# Swaps in a nanobody against a Schistocerca protein

Target, rhythmically expressed gene 2 protein-like from Schistocerca: MLKKQFCDQLFFVEVYVGRAMHRFRLVTFDVIGTLLNFRTPPPTFYSEAASLFGIKAQPSNIASVFLSEYEKQSSLHPNFGQQTGIGWKKWWNQLVVEVLEKATNSQYSRTKYDSVAEYLITAYKDGEQYNVADGAQDLLSYLQQTNTILGIISNYDERLHCVLNSLDLNKYFNFVLTSYEAGIEKPSTKIFEKALDLAMKIDSNVSPTCALHIGDKIETDYQGATKAQWKCALLKKNKDELLIKRLQKDGVLTNYVFNDLSELKARLPHI

Starting nanobody, numbered sequentially along the chain: QVQLQESGGGLVQPGGSLRLSCAASGTISRYSTMGWYRQAPGKERELVASISVLGSAYYAESVEGRFTISRDNVKNTLYLQMNSLKPEDTAMYYCRDNFSRSWGQGTQVTVSS

Co-folded model of the target and the binder:
């Protein structure tokens, strides 16, 4: 009773004296689709960037080849090139160049394609390329006020630190765990175990039973966290009866499905 | 547990330079950020600069080009080189470790003619 339930009981005592009660000592977030969204859809932004260097590339052509090229690059160089050692910057340069070449039938010089890739790699360090999801700052402030350990777990490269700083969000997180820096990707339980180990250095009583992961993807977020014996809050925009029934068939606990971060904040004490 | 100890503050004339240091004792996470904040009398504490373990730095617009944040990961020491100082830079400067949410005690910087 004392050791494993201790984080729940001590945490509830602190919350009871001045704040709304919730039971999670550790809360982690995915980023894209959860805390942030792209301000401009990437195929459109690629097209805009290409035009700066004299390349005419239709967003639809970019979109039509992007997924297959991303999958090919990930197969050759997993985790943004972490394992093969090419590094995330060269990983993205190769991907962007290949996508733009295919989208334009290779009709421009390699120098122009390289210039667009360098521009895009730099541009995505800046928070101006993103919107903060509605309710994100309110939820983060609430969780900080309840002395909750906050982290990020994201399949992402090192630029995430710059993005979070430029959006004034990095200050909320005790740690930012990117797959590139950790050498481990979601949905592997090992990245959730790494996050738990980090949290235990702050509070040795943290366990999977008081850990919540918040994300929008069934495989990488929900199933990954659940396999690590954490709870997962799954964000699904425009949830309706039909979507809920499909999620139930996939084994998702429906009281852990939320339309947005504002609904999650309101319901957090009840889950 | 991380304990943070700042040093290097003082009185300096406009246009002068100072170098702040923040010695960290205890465990520092490679997955977190350290930063310098400042607070002038009657104002909110504001981020001046931050840096990740891998050396990615961020600067507030008001100090970009004049201040340089750096980190010695072997010595667990955070630095802020402040050049071209202005009276508006007068504040108590605090070191912060995001991992532990720990603050240093602060060091006073006063820029006055």
């Amino acid at each position: 009773m004392l050791k494993k339930q201790f984080c729940d009981q001590l945490f509830f005592v602190e919350v009871y004296v001045g704040r709304a009660m919730h039971r999670f000592r550790l809360v982690t977030f995915d980023v894209i689709g959860t805390l942030l969204n792209f301000r401009t859809p990437p195929p459109t932004f690629y097209s805009e960037a290409a035009s700066l260097f004299g390349i005419k590339a239709q967003p639809s052509n970019i979109a039509s080849v992007f997924l297959s090229e991303y999958e090919k690059q990930s197969s050759l160089h997993p985790n943004f090139g972490q394992q093969t050692g090419i590094g995330w910057k060269k990983w993205w340069n190769q991907l962007v160049v290949e996508v733009l070449e295919k989208a334009t039938n290779s009709q421009y010089s390699r120098t122009k394609y390289d210039s667009v890739a360098e521009y895009l790699i730099t541009a995505y360090k800046d928070g101006e390329q993103y919107n903060v999801a509605d309710g994100a700052q309110d939820l983060l402030s609430y969780l900080q006020q309840t002395n909750t350990i906050l982290g990020i777990i994201s399949n992402y490269d090192e630029r995430l630190h710059c993005v979070l700083n430029s959006l004034d969000l990095n200050k909320y997180f005790n740690f930012v765990l990117t797959s590139y820096e950790a050498g481990i990707e979601k949905p592997s339980t090992k990245i959730f175990e790494k996050a738990l180990d980090l949290a235990m250095k702050i509070d040795s009583n943290v366990s999977p039973t008081c850990a919540l992961h918040i994300g929008d993807k069934i495989e990488t977020d929900y199933q990954g966290a659940t396999k690590a014996q954490w709870k997962c809050a799954l964000l699904k925009k425009n949830k309706d009866e039909l979507l809920i029934k499909r999620l139930q068939k996939d084994g998702v606990l429906t009281n852990y499905v939320f339309n947005d971060l504002s609904e999650l904040k309101a319901r957090l004490p009840h889950i | 547990q991380v304990q943070l100890q700042e040093s290097g503050g003082g009185l300096v004339q406009p246009g002068g330079s100072l170098r702040l240091s923040c010695a960290a004792s205890g465990t520092i996470s490679r997955y977190s950020t350290m930063g310098w904040y400042r607070q002038a009398p009657g104002k909110e504490r504001e981020l001046v600069a931050s840096i990740s373990v891998l050396g990615s730095a961020y600067y507030a617009e008001s100090v970009e080009g004049r201040f340089t944040i750096s980190r010695d990961n072997v010595k667990n020491t955070l630095y802020l080189q402040m050049n071209s100082l202005k009276p508006e830079d007068t504040a108590m400067y605090y070191c912060r470790d995001n991992f532990s949410r720990s603050w240093g005690q602060g060091t006073q910087v006063t820029v006055s003619s």

All structures and binding outcomes here are a model's predictions, not measurements.

## F99K

For F99K, the model expected binding to fall relative to the starting design, the first reference. In CDR3, F99 had rested against target L198, K201 and I202, with its backbone hydrogen-bonded to target N174. Lysine kept only I202, and the nanobody shifted, rearranging its CDR1 contacts. A charged side chain probably suited this partly greasy patch poorly, especially beside a target lysine.

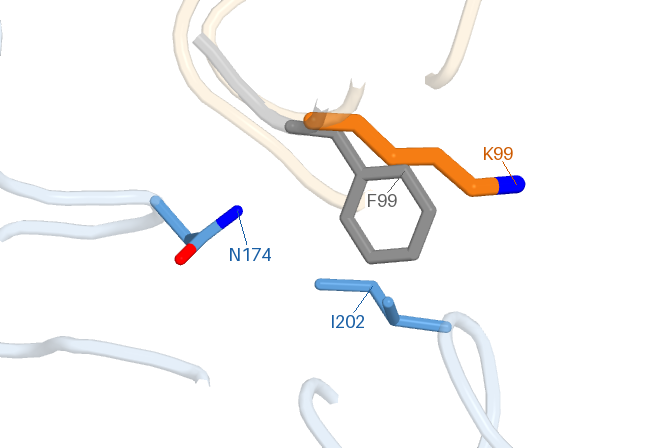
F99K near target N174 and I202, with the old binder laid onto the new pose, the old side chain gray, the new one orange and target residues blue. Dashes in these pictures mark polar contacts in a single prediction; the discussion ignores those that don't recur across predictions.

## Y31M/F99Y

Y31M/F99Y produced much weaker predicted binding, and the model could not place the nanobody reliably. In CDR1, Y31 had touched target L177, E181, A182, K194 and L198 and made a backbone hydrogen bond with target V176. One swap removed that ring, while the other added a hydroxyl to the ring facing target L198 and I202. Either could have been responsible.

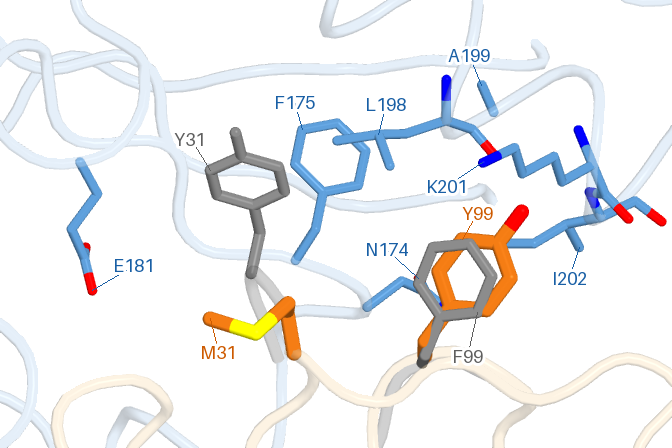
Y31M/F99Y laid onto the earlier design's pose, near target N174, E181, L198, K201 and I202.

## S32T/S50E

In silico, the affinity of S32T/S50E declined sharply, and no dependable pose emerged. S32 in CDR1 had hydrogen-bonded to the backbone of target N174, and S50 in CDR2 to target N165. Threonine keeps the hydroxyl but adds a methyl, while glutamate is longer and charged. Crowding at either site was plausible, but the pair could not be separated.

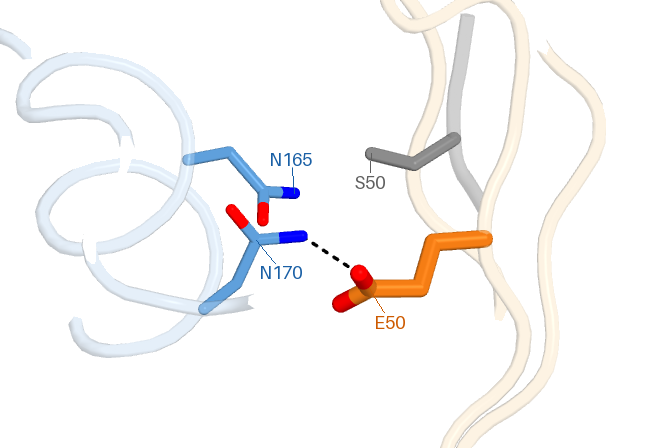
S50E beside target N165 and N170.

## R30K/Y31E

Against the target, R30K/Y31E was predicted to perform on par with the reference, which stayed unchanged. In CDR1, R30 had only grazed target E181, and K30 found no stable partner. E31 gave up most of the tyrosine's contacts but still touched target L198 and formed a salt bridge with target K194. Binder S32 lost its hydrogen bond. The new charge pair may have offset these losses, so an aromatic ring did not appear essential at position 31.

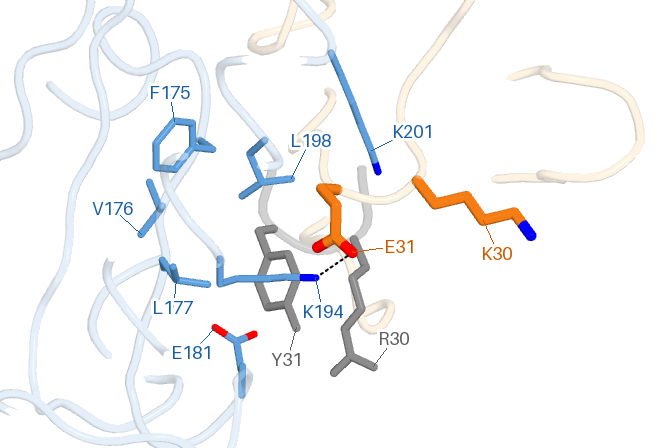
R30K/Y31E near target E181, K194 and L198.

## T33D/S56V

For T33D/S56V, the model expected binding to fall steeply and could not settle on a pose. T33 in CDR1 had hydrogen-bonded to target N170, whereas S56 in CDR2 had no consistent contact. That made the aspartate the more natural suspect, since burying a charge is costly, but neither swap was tried alone.

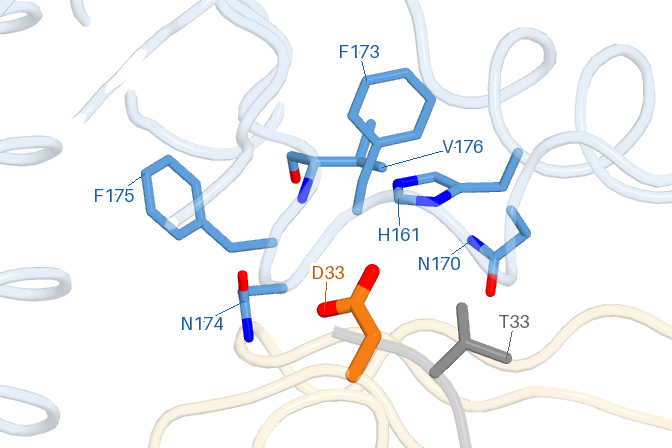
T33D near target H161, N170 and N174.

## L54Y

L54Y produced tighter predicted binding and became the reference. Both leucine and tyrosine at this CDR2 position lay against target E181, though the broader ring and its hydroxyl may have suited that polar surface better. Contacts elsewhere changed too. Binder S52 met target H161, while binder Y31 gained target K201 and let go of V176, L177 and K194. The single swap earned the credit, but its effect may not have been purely local.

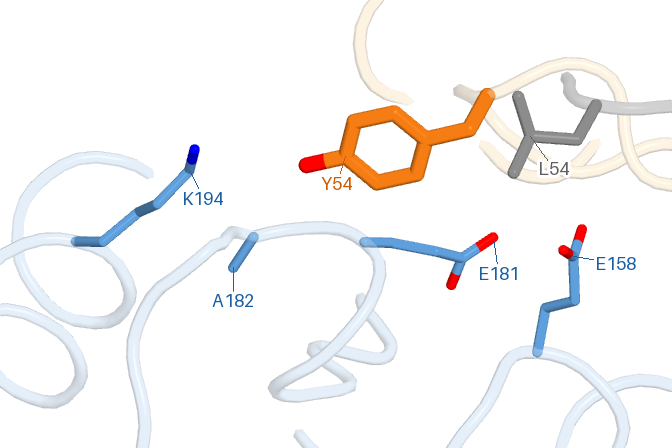
L54Y near target E158, E181, A182 and K194.

## F99S/R101L

In silico, the affinity of F99S/R101L dropped far below the reference, with no trustworthy pose. In CDR3, R101 had hydrogen-bonded to target N174 and the backbone of target T148, which a leucine side chain cannot do. Serine, meanwhile, offered little to cover the target L198 and I202 patch. Losing polar and hydrophobic anchoring together was a likely explanation.

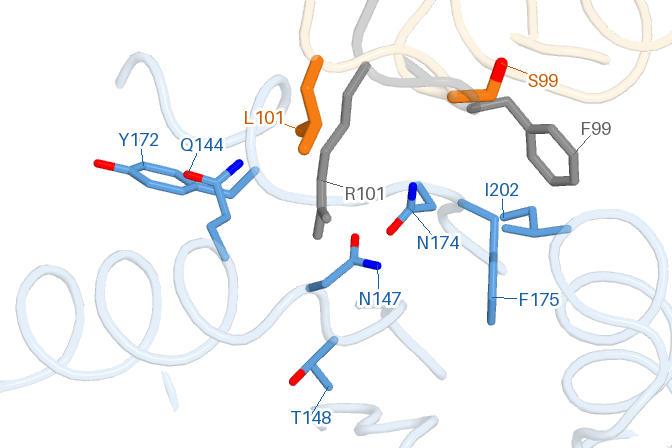
F99S/R101L laid onto the earlier design's pose, near target T148, N174 and I202.

## Y31P/T33I

Against the target, Y31P/T33I was predicted to perform far worse than the reference, and its placement was uncertain. Binder Y31 had been leaning on target L198 and K201, while binder T33 now only brushed target N170. Proline restricts the backbone and isoleucine replaces a hydroxyl with hydrocarbon, so a distorted CDR1 or a poor polar match could each have contributed.

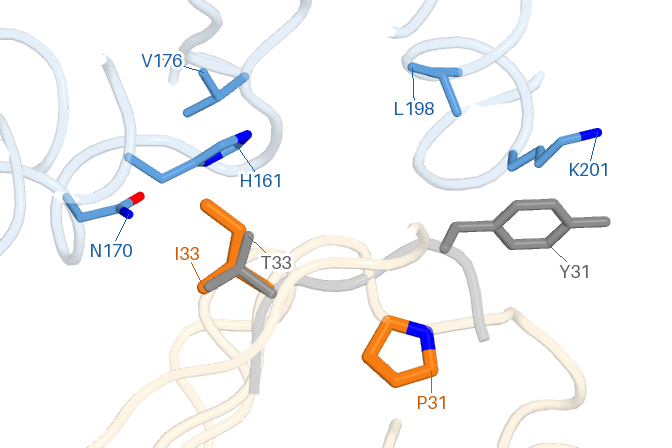
Y31P/T33I laid onto the earlier design's pose, near target N170, L198 and K201.

## S56Q/N98F

For S56Q/N98F, the model expected a large fall in binding and offered no convincing pose. In this reference, binder S56 hydrogen-bonded to target E158 and E181, and N98 in CDR3 to the backbone of target N170. Glutamine can still form such bonds, though at a longer reach, whereas phenylalanine is bulky and cannot. The ring may have been the greater problem, but the pairing left that open.

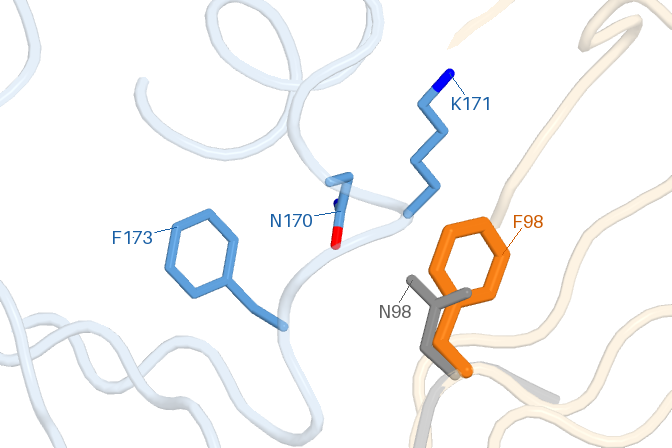
N98F beside target N170, K171 and F173.

## S50G/Y58K

S50G/Y58K produced weaker predicted binding. In CDR2, Y58 had spanned C162, N165 and S166 on a target helix, and lysine reached only N165. G50 lacked even the serine's light touch on N165. The nanobody shifted, with Y31 regaining some earlier contacts, but framework L47 left target N165 and binder R96 lost its bond to target K171. Thinner coverage of the helix may have loosened the fit.

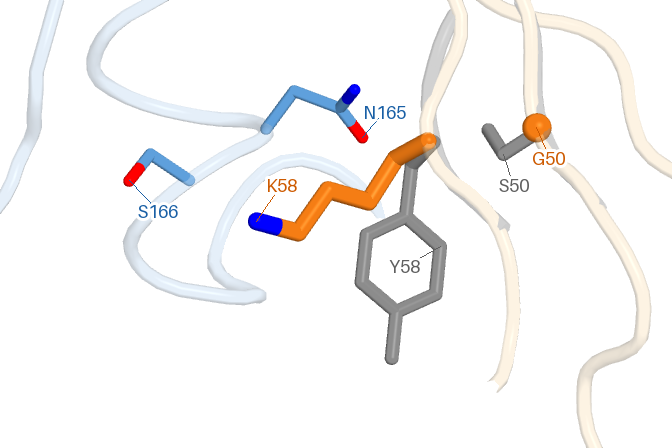
S50G/Y58K near target N165 and S166, with the old binder laid onto the new pose.

## R96K/R101Y

In silico, the affinity of R96K/R101Y declined steeply, and the model found no reliable arrangement. Both CDR3 arginines had hydrogen-bonded to the target's backbone, R96 at K171 and R101 at T148, with R101 also engaging target N174. Lysine keeps the charge and tyrosine can donate a hydrogen bond, but neither copies arginine's flat, multi-donor tip. That geometry probably mattered at one or both sites.

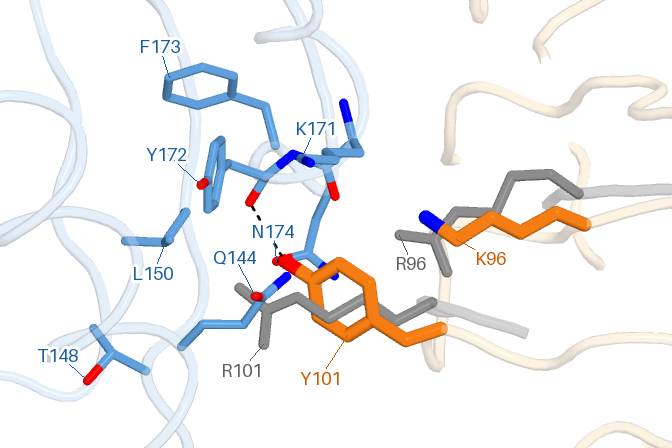
R96K/R101Y near target T148, K171, Y172 and N174.

## S56V/A57P

Against the target, S56V/A57P was predicted to perform better and became the reference, carrying L54Y along. V56 traded the serine's hydrogen bonds to target E158 and E181 for a nonpolar contact with E158. P57, like the alanine before it, only skimmed target C162. Proline may have stiffened CDR2, or valine may have fitted more snugly. Valine's acceptability here also pointed toward T33D as the trouble in T33D/S56V, although the background differed.

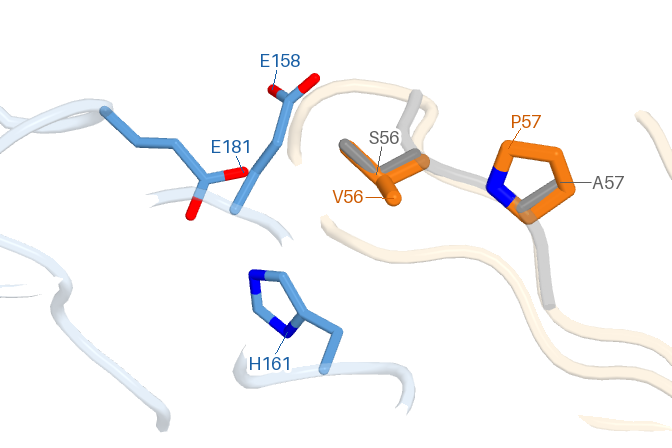
S56V/A57P near target E158, H161 and E181.

## S29F/F99M

For S29F/F99M, the model expected binding to rise, and both swaps joined the reference. Position 29 in CDR1 had no lasting target contact before or after. M99 kept the backbone bond to target N174 and the contacts with L198 and I202, dropping K201. Binder N98 gained a further hydrogen bond to target N170, while binder S50 lost one to target N165. Flexible methionine may have let CDR3 settle better, but an indirect effect of F29 could not be excluded.

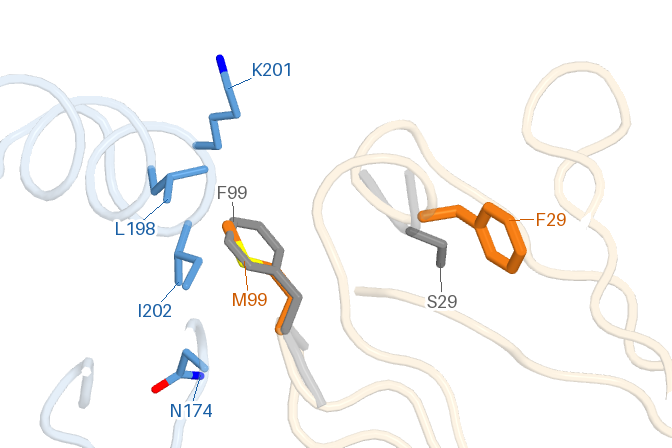
S29F/F99M with target N174, L198, K201 and I202.

## N98D

N98D produced much weaker predicted binding. Binder N98 had hydrogen-bonded to both the backbone and side chain of target N170, whereas aspartate made only glancing contact with target N170, F173 and N174. Binder R96 lost its bond to target K171, binder Y58 and R101 lost some packing, and a new bond from binder S52 to target E181 did not compensate. Aspartate has nearly the same shape as asparagine, so the missing amide donor or the added charge was the likely cause.

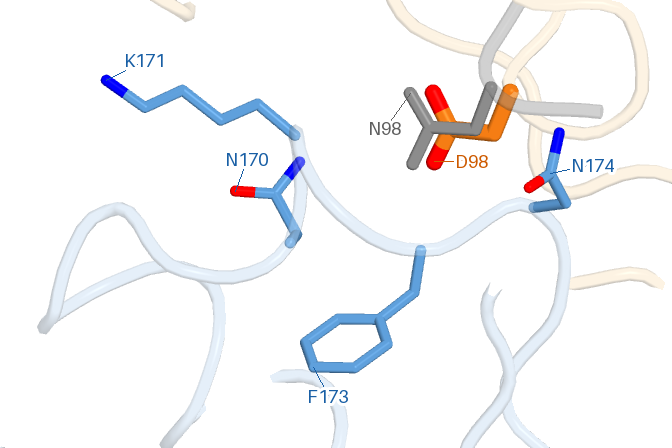
N98D beside target N170, K171, F173 and N174.

## V56R

In silico, the affinity of V56R declined relative to the reference. Arginine kept the valine's contact with target E158 and added a salt bridge to it, so the contacts did not explain the loss. Possibly the bridge failed to repay the cost of desolvating and immobilizing a long, charged side chain.

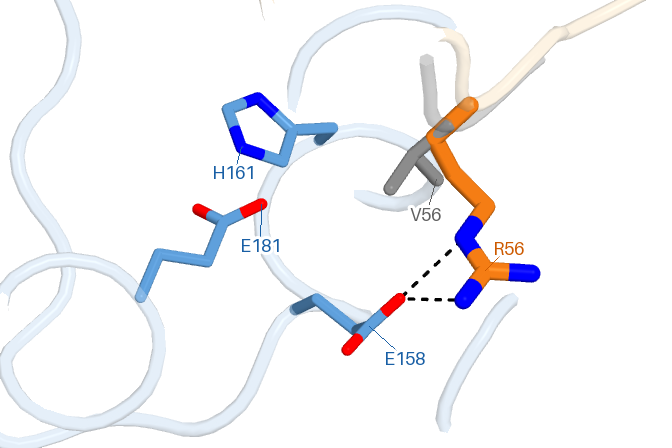
V56R near target E158, H161 and E181.

## S52D

Against the target, S52D was predicted to perform worse than the reference. Like serine, aspartate at this CDR2 position sat against target H161, but it brought a negative charge close to target E181. Repulsion between the carboxylates was the simplest reading.

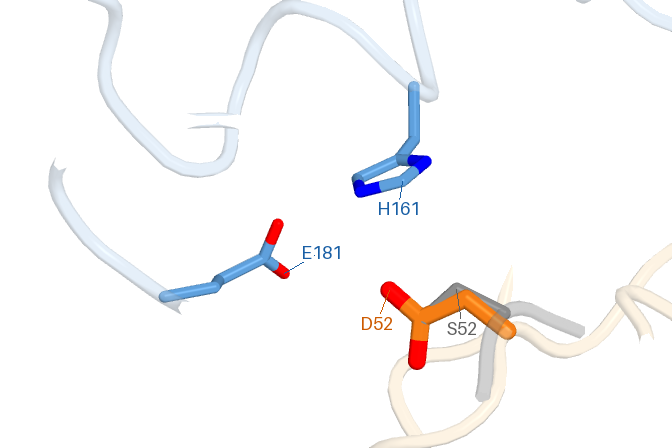
S52D near target H161 and E181.

## I28D/Y58T

For I28D/Y58T, the model expected binding to fall sharply. Position 28 in CDR1 was only marginally in contact with target K201 either way. T58 kept target C162 and N165 but lost S166, and both it and binder S50 gained hydrogen bonds to N165. These modest changes hardly accounted for so large a drop. The ring's broad surface may have mattered more than the new bonds, or aspartate may have unsettled CDR1.

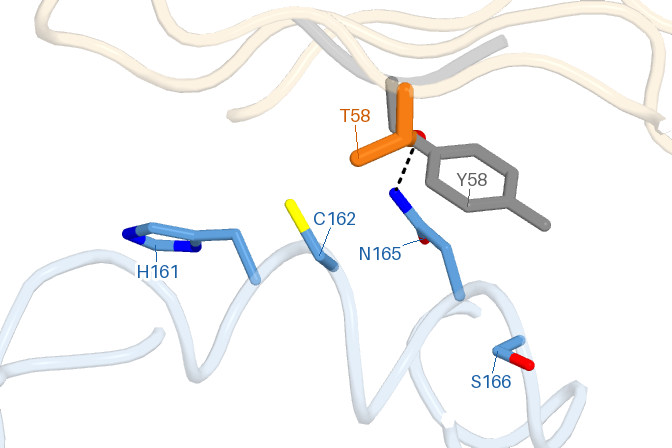
Y58T near target H161, C162, N165 and S166.

## The resulting design

The best design overall was S29F/L54Y/S56V/A57P/F99M, with far better predicted binding than the start and a confidently modelled interface.

Its sequence: QVQLQESGGGLVQPGGSLRLSCAASGTIFRYSTMGWYRQAPGKERELVASISVYGVPYYAESVEGRFTISRDNVKNTLYLQMNSLKPEDTAMYYCRDNMSRSWGQGTQVTVSS

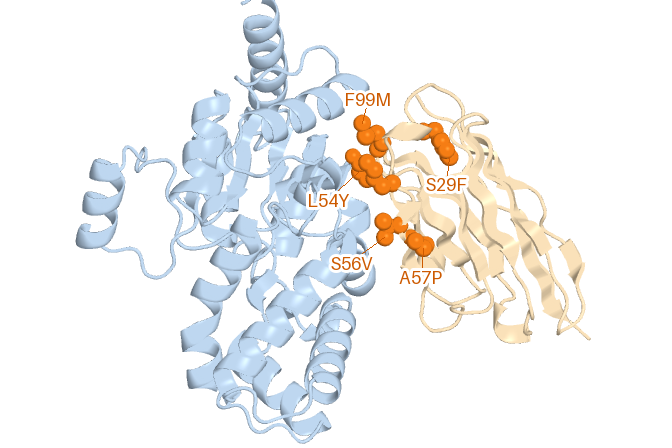
The whole final complex, with the target pale blue, the binder pale orange and the side chains that differ from the start as orange spheres.

## What this target wants from a binder

In CDR3, the predictions favored hydrogen-bond donors facing the target's backbone: R96 toward K171, N98 toward N170, and R101 toward T148 and Y172 as well as the N174 side chain. The evidence was cleanest for the neutral amide at binder position 98, since the arginines were only changed in pairs. Position 99 did best with a hydrophobic side chain, methionine or phenylalanine, over target L198 and I202. Binder Y31 also covered L198, though glutamate was tolerated there alongside R30K.

In CDR2, the predictions favored uncharged side chains with good surface fit: Y54 on target E181, S52 on H161, compact V56 (accompanied by P57) on E158, and probably the Y58 ring across C162, N165 and S166.

They argued against aspartate at binder positions 52 and 98, lysine at 99 and arginine at 56, each tested alone. Extra salt bridges or hydrogen bonds did not by themselves ensure better predicted binding.